Side-chain replacements in a minibinder against a Microlunatus oxidoreductase-like protein

The target was a Gfo/Idh/MocA-like oxidoreductase N-terminal domain-containing protein from Microlunatus sp. Gsoil 973, possibly just one domain of it.

Target sequence: MRLDSTVTAKSEPVTTVPRVRWGILSTGHIAGVFARDLALMPSEAELGAVASRTIDKAKTFADEYGFARPYGSYAELAADPDIDVVYIASPHSDHFASAKLCLESGKSVLVEKPLTASAADTETLVNLAQERSLFLMEALWTRTNPPAAQGGGDRHLR

Its site combined a largely hydrophobic surface of strands and helices with bordering loops and charged residues. The binder, 66 residues long, faced it with its second and third helices.

Starting design: MKELEKLFEKILSEEPGWDPEEMAKEYQEFVEALKSSDLEREKKFRMWTEFVNRLFKVFLEEREQQ

Here is the predicted structure of the unmutated complex.
Amino acid sequence: MRLDSTVTAKSEPVTTVPRVRWGILSTGHIAGVFARDLALMPSEAELGAVASRTIDKAKTFADEYGFARPYGSYAELAADPDIDVVYIASPHSDHFASAKLCLESGKSVLVEKPLTASAADTETLVNLAQERSLFLMEALWTRTNPPAAQGGGDRHLR
Amino acid sequence: MKELEKLFEKILSEEPGWDPEEMAKEYQEFVEALKSSDLEREKKFRMWTEFVNRLFKVFLEEREQQ
Repeated sequence: MRLDSTVTAKSEPVTTVPRVRWGILSTGHIAGVFARDLALMPSEAELGAVASRTIDKAKTFADEYGFARPYGSYAELAADPDIDVVYIASPHSDHFASAKLCLESGKSVLVEKPLTASAADTETLVNLAQERSLFLMEALWTRTNPPAAQGGGDRHLR
Repeated sequence: MKELEKLFEKILSEEPGWDPEEMAKEYQEFVEALKSSDLEREKKFRMWTEFVNRLFKVFLEEREQQ
């Protein structure tokens, strides 16, 4: 890092962004774990919106975790002007399409592993993020999971 | 554990000064330290979520100053 060392001396950072405004794309178990952890830091993260392919699933998820806006389509989430970043936890075959949709709509993205199925698709997303000055991240933590207890294989994924 | 604390404190203390390559490097270092720690899995996920949120916050703050 180019700036300060690892010293923890800063007591009051100057910030112009009070909270990251999150959207959640898909409502599976791992999305619930992420939403729960976001809810533990309300001064840093806003639970803005959640989308599923059906409005009823999105409403149930929103009520459970405290999201302000449930949507029955991914396109509605991507178009939401009050969202900064979308966490994409849809099935693997959907990652490219959903990430592309969100980036094209001006949203930075955090995509569950694997990012895409091919190097060509990954390059497309990286270039799009660069062109739009957006941040694209892969959720690498879940790769270290043993089969037990993590909940990544939940019954709600469809 | 000591490595995770240092990485976390580093990103918490960062002033806006976005460099995508450096942030990607810090993220990768954090993930590797998290993998090698003996922390309980739920705590690892919670620390990861907090770190990721902070990275996006730093990114958004840099864009506000553009």

All structures and changes in binding came from computation, not measurement. Each variant was built on the working design, the best so far, and compared with it. Replacements always name binder residues.

1. The first variant carried E9L and R63F. E9 had no lasting target contact, while R63 hydrogen-bonded to the target's S133 backbone. Under these replacements, predicted affinity went down. F63 lay against that serine but could not hydrogen-bond through its ring, a likely cause of the loss.

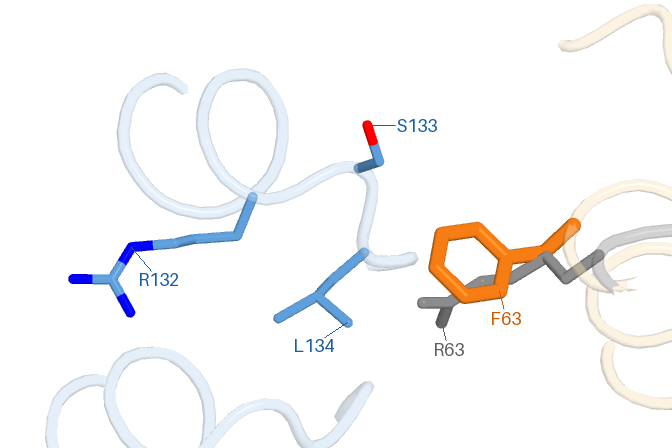
R63F beside target R132, S133 and L134, with the old side chain gray, the new one orange and target residues blue. Dashes in these pictures mark polar contacts in a single prediction; only those that persist from model to model count as bonds in the text.

2. Next came L34V, F45M, E50T and E64D. L34 touched the target's W141, F45 its I30, V33, F34 and W141, and E50 its M41; E64 was free. The resulting complex was predicted to be looser. M45 gained target T142 but lost I30, and T50 only grazed target M41. Methionine may have covered this hydrophobic patch less well than a ring.

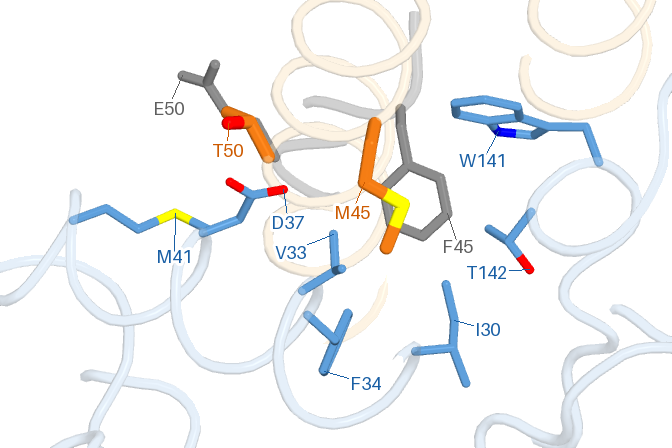
F45M and E50T with target I30, V33, F34, M41, W141 and T142.

3. E22I and E61N replaced one glutamate without target contacts and another resting on the target's V17. Judged against the working design, the modelled hold was neither firmer nor looser. N61 kept that contact, suggesting it needed no negative charge.

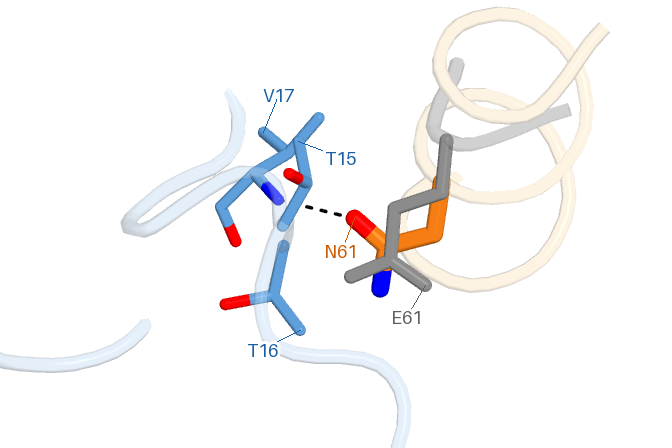
E61N near target T15, T16 and V17.

4. In R41E and W48G, the old arginine touched the target's W141 and P146, and the tryptophan its F34, L110, A139 and W141. The predicted affinity exceeded that of the working design, and both replacements were carried forward. G48 made almost no contact, but E41 hydrogen-bonded to target T144, and binder F45 and T49 gained hydrogen bonds to target W141 and D37, respectively. Removing the bulky ring may have let the helix settle, though neither replacement was tested alone.

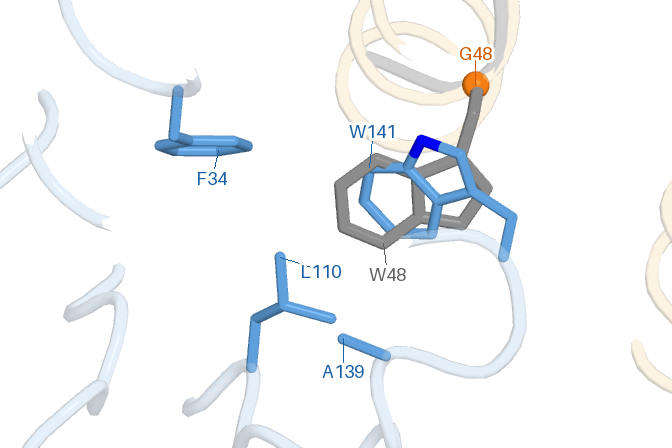
W48G among target F34, L110, A139 and W141.

5. T49V was paired with E61R. T49 touched the target's F34, D37 and L38, hydrogen-bonding to D37, and E61 touched its V17. In predicted binding, the variant was on par with the working design, which stayed. Valine, shaped like threonine, kept the packing without the hydrogen bond, so shape probably mattered more than the hydroxyl.

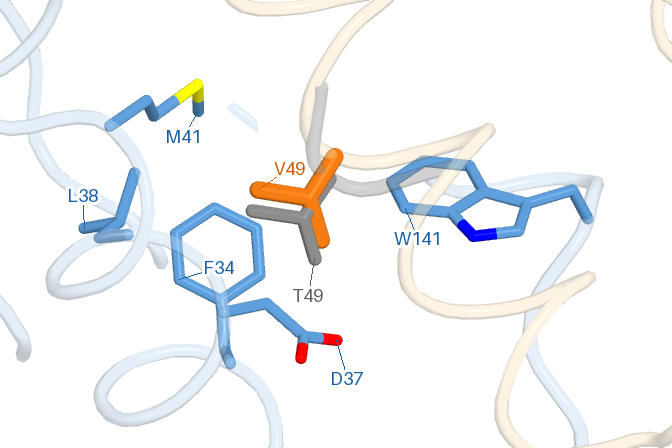
T49V among target F34, D37, L38 and M41.

6. L34A, E41V, K44N and L60V came together. L34 touched the target's W141, E41 bonded to its T144, K44 brushed both, and L60 touched its V17, V20 and D84. The modelled interaction was severely undermined. The binder moved, V60 lost its contacts, V41 met target R143, and binder F56 left target W22 and L110. Shortening side chains at both ends of the interface probably loosened the fit.

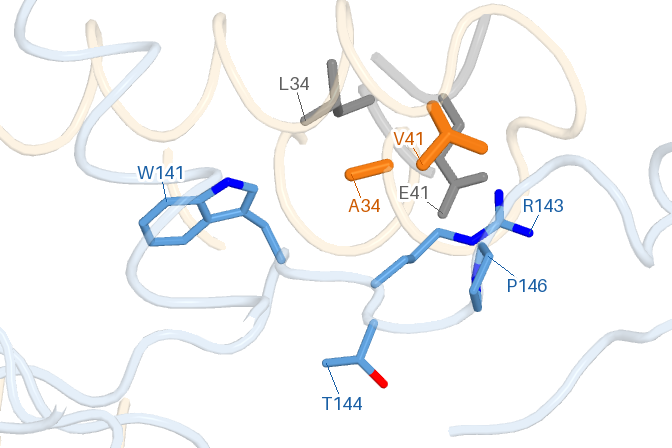
E41V and L34A near target W141, R143, T144 and P146.

7. G48L and L55G altered a glycine just skimming the target's W141 and a leucine lying on its M137. Under this pair, computed affinity fell. L48 reached target W141, but binder L34 lost it, and G55 made little contact. Crowding at 48 could explain this, as could lost packing or helix stability at 55.

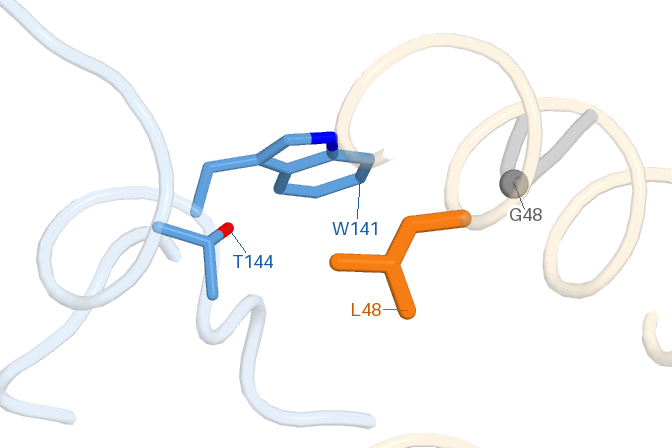
G48L beside target W141 and T144.

8. M1D and Q65L changed terminal residues with no persistent target contact. The complex was predicted to be about as tight as before. Neither new side chain engaged the target, which likely explains the indifference.

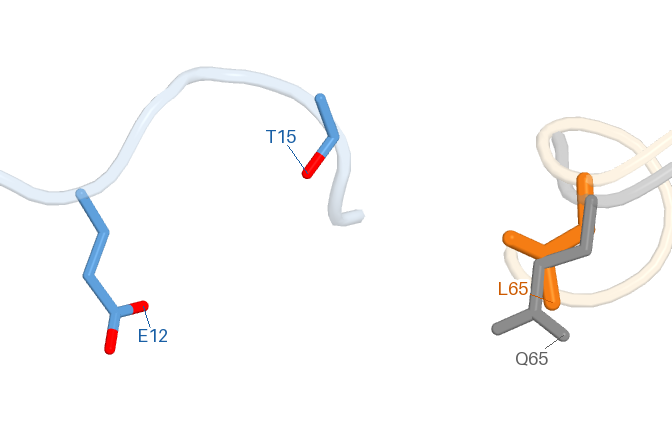
Q65L near target E12 and T15.

9. This variant combined Y27F, E42Q, R46D and E64N. Y27 touched the target's M137 and L140 and hydrogen-bonded to its E138 and L140 backbone. R46 lay against target D37, while E42 and E64 brushed target R36 and V17, respectively. Against the working design, the predicted hold was far looser. F27 lacked the bonding hydroxyl, and D46 set a negative charge beside target D37. Both plausibly outweighed N64's new hydrogen bond to target V14.

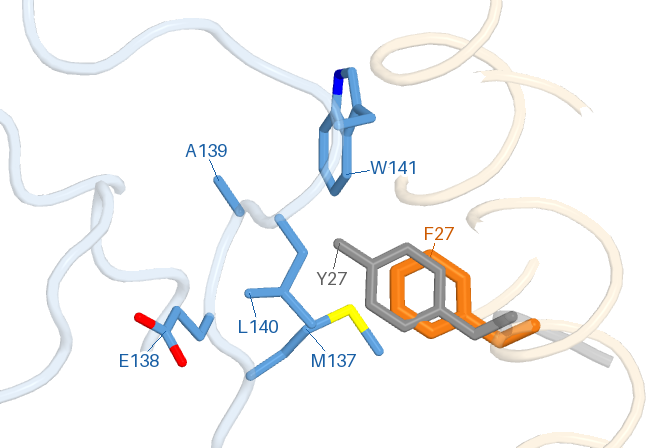
Y27F with target M137, E138, L140 and W141.

10. Next were D19S, M23L, V58I and E61R. D19 and V58 had no regular contacts, M23 grazed the target's F135, and E61 touched its V17. The computed affinity surpassed that of the working design, and all four were kept. L23 rested on target F135, R61 spanned target V14 and V17, and binder R46 formed a salt bridge with target D37. Since E61R had brought no evident gain in variant 5, leucine's fuller hydrophobic contact was a plausible, unproven cause.

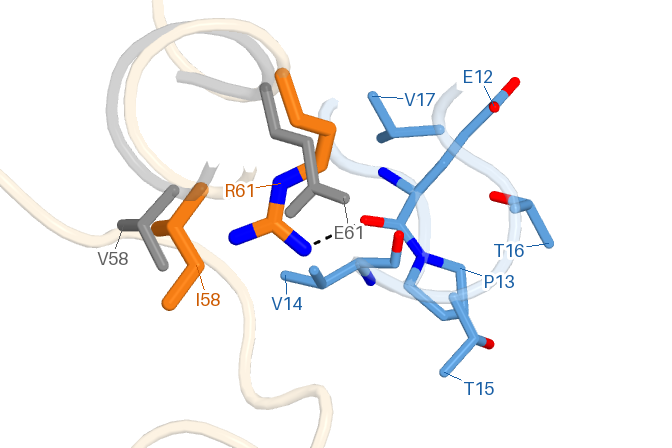
E61R and V58I alongside target residues E12 to V17.

11. F45V, E50Q, F56I and I58R followed. F45 covered the target's I30, V33, F34 and T142, and F56 sat among its V20, W22, V85, S108, L110, F135 and M137. E50 skimmed target M41, and I58 was free. In modelled binding, the variant was far inferior. The binder shifted, V45 kept only a backbone hydrogen bond, and I56 lost target S108, L110 and M137. Small branched side chains probably underfilled both hydrophobic patches.

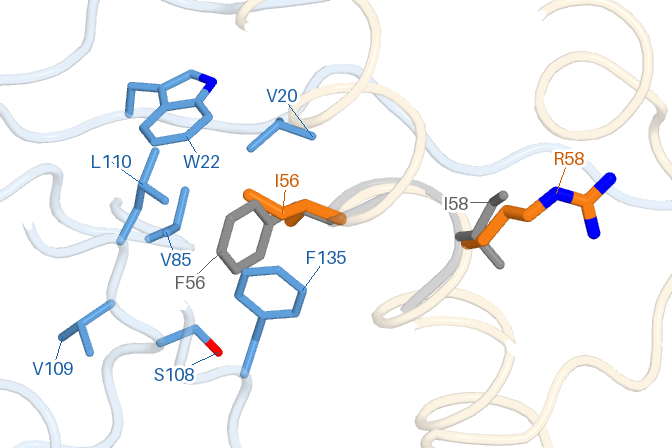
F56I and I58R, with target V20, W22, V85, L110 and F135.

12. G17L and L23I changed a loop glycine without target contacts and the leucine on the target's F135. The interaction was predicted to weaken. I23 still touched that ring and L17 touched nothing, so the contacts gave no explanation. The loop may have needed glycine's flexibility, or the helix preferred leucine.

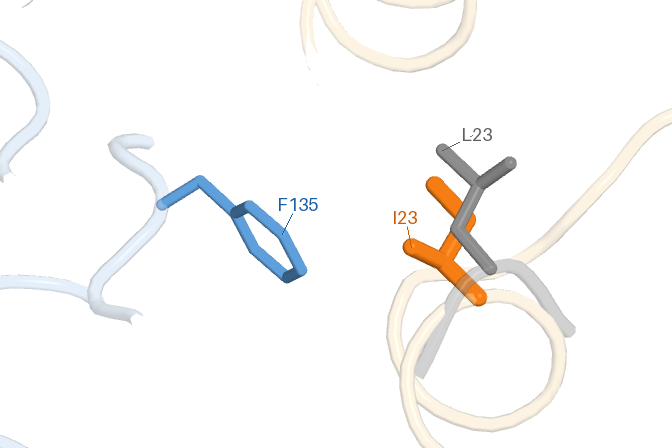
L23I beside target F135.

13. Then came V31G, E41D, K44E and E62L. V31 touched the target's L140, E41 brushed its T144 and N145, K44 brushed its W141, and E62 was free. Under these replacements, predicted affinity dropped sharply. D41 formed a salt bridge with target R143, but G31 lost its contact and the binder was displaced. Glycine may have cost both packing and helix stability.

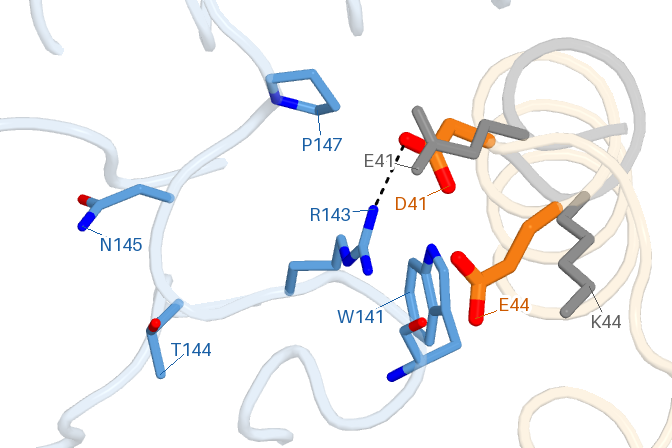
E41D and K44E near target W141, R143, T144 and P147.

14. L23W, E41T, R63Y and Q65T were combined. L23 touched the target's F135, R63 bonded to its S133 backbone, E41 skimmed its T144 and N145, and Q65 its S11. The modelled complex was much looser. The binder repositioned, with W23 on target M137 and Y63 on target F135. As in variant 1, a ring at 63 forfeited the hydrogen bond, and tryptophan may have been too large at 23.

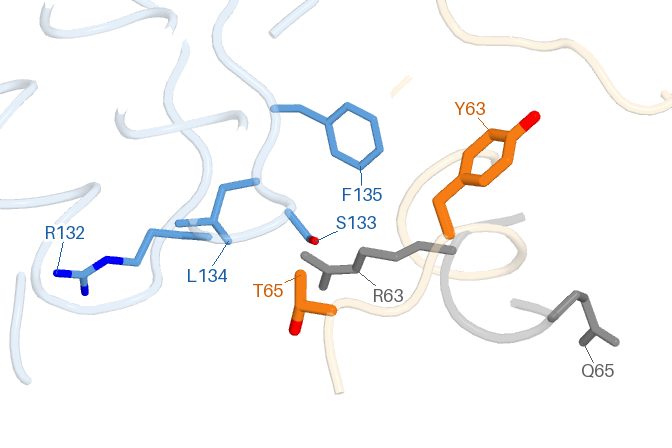
Q65T and R63Y near target R132 to F135, with the old binder overlaid on the new pose.

15. This variant carried E41M, F45Y, F56W and F59M. E41, F45 and F56 had the contacts described in variants 11 and 13, and F59 touched the target's L134 and F135. Its predicted hold was far weaker than the working design's. The binder moved, and Y45 lost target F34, W56 lost target L110, and M59 lost target L134. Larger rings apparently fitted no better than the smaller side chains tried earlier.

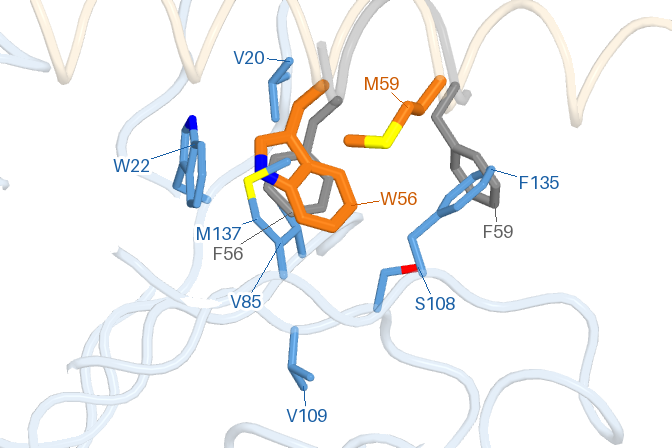
F56W and F59M with target V20, W22, V85, F135 and M137.

16. E15D, E41L, K44R and R54M came next. E15 was free, E41 and K44 lightly touched the target's W141 to N145 loop, and R54 formed a salt bridge with the target's E44. The computed affinity trailed that of the working design. L41 rested on target T144, but M54 only grazed target V14. The missing salt bridge was a likely cost.

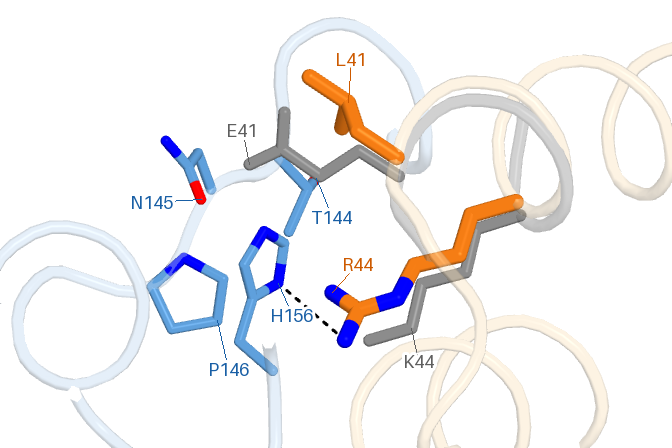
E41L and K44R near target T144, N145 and P146.

17. G48V and E62Q replaced the glycine skimming the target's W141 and a glutamate without contacts. In predicted binding, the variant was inferior. V48 met target W141, the binder shifted, and binder Y27 and L34 lost that tryptophan, as did the hydrogen bond from binder F45. Together with variants 4 and 7, this suggested that bulk at 48 disrupted neighbouring contacts.

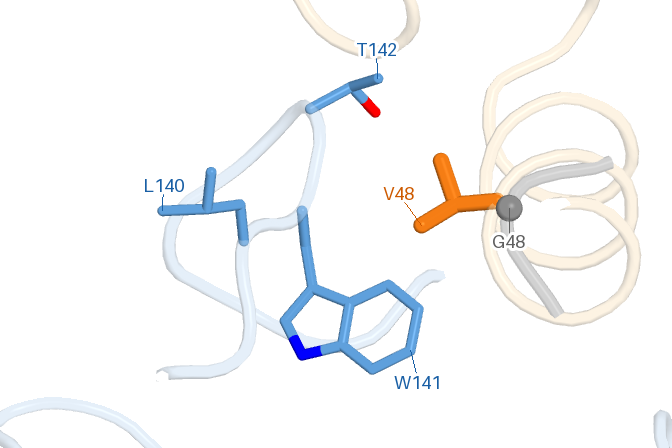
G48V beside target L140, W141 and T142.

The best design was variant 10, carrying D19S, M23L, R41E, W48G, V58I and E61R. It was predicted to bind far better than the start, with a confidently modelled interface.

Final design: MKELEKLFEKILSEEPGWSPEELAKEYQEFVEALKSSDLEEEKKFRMGTEFVNRLFKIFLREREQQ

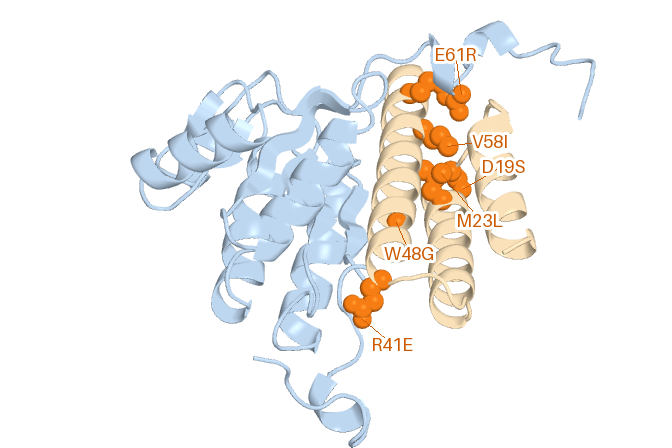
The final complex, with the target pale blue, the binder pale orange and side chains differing from the start as orange spheres.

Because replacements came in groups, lessons about single positions remained inferences. The predictions favored phenylalanine at binder position 45, over target I30, V33 and F34, and at 56, among target V20, W22 and L110. They favored glycine at 48, leaving room by target W141, and hydrophobic support from binder L23, V31, L34, F59 and L60.

Around this core, they favored binder Y27 and R63 for hydrogen bonds to the target backbone, and R46 and R54 facing target D37 and E44. Binder N53, bonded to target W22 and E44, was never varied, while positions 49 and 61 tolerated change. The predictions argued against resizing the two central rings, refilling position 48, trimming the supporting hydrophobic side chains, putting a ring at 63, or placing an acid beside target D37.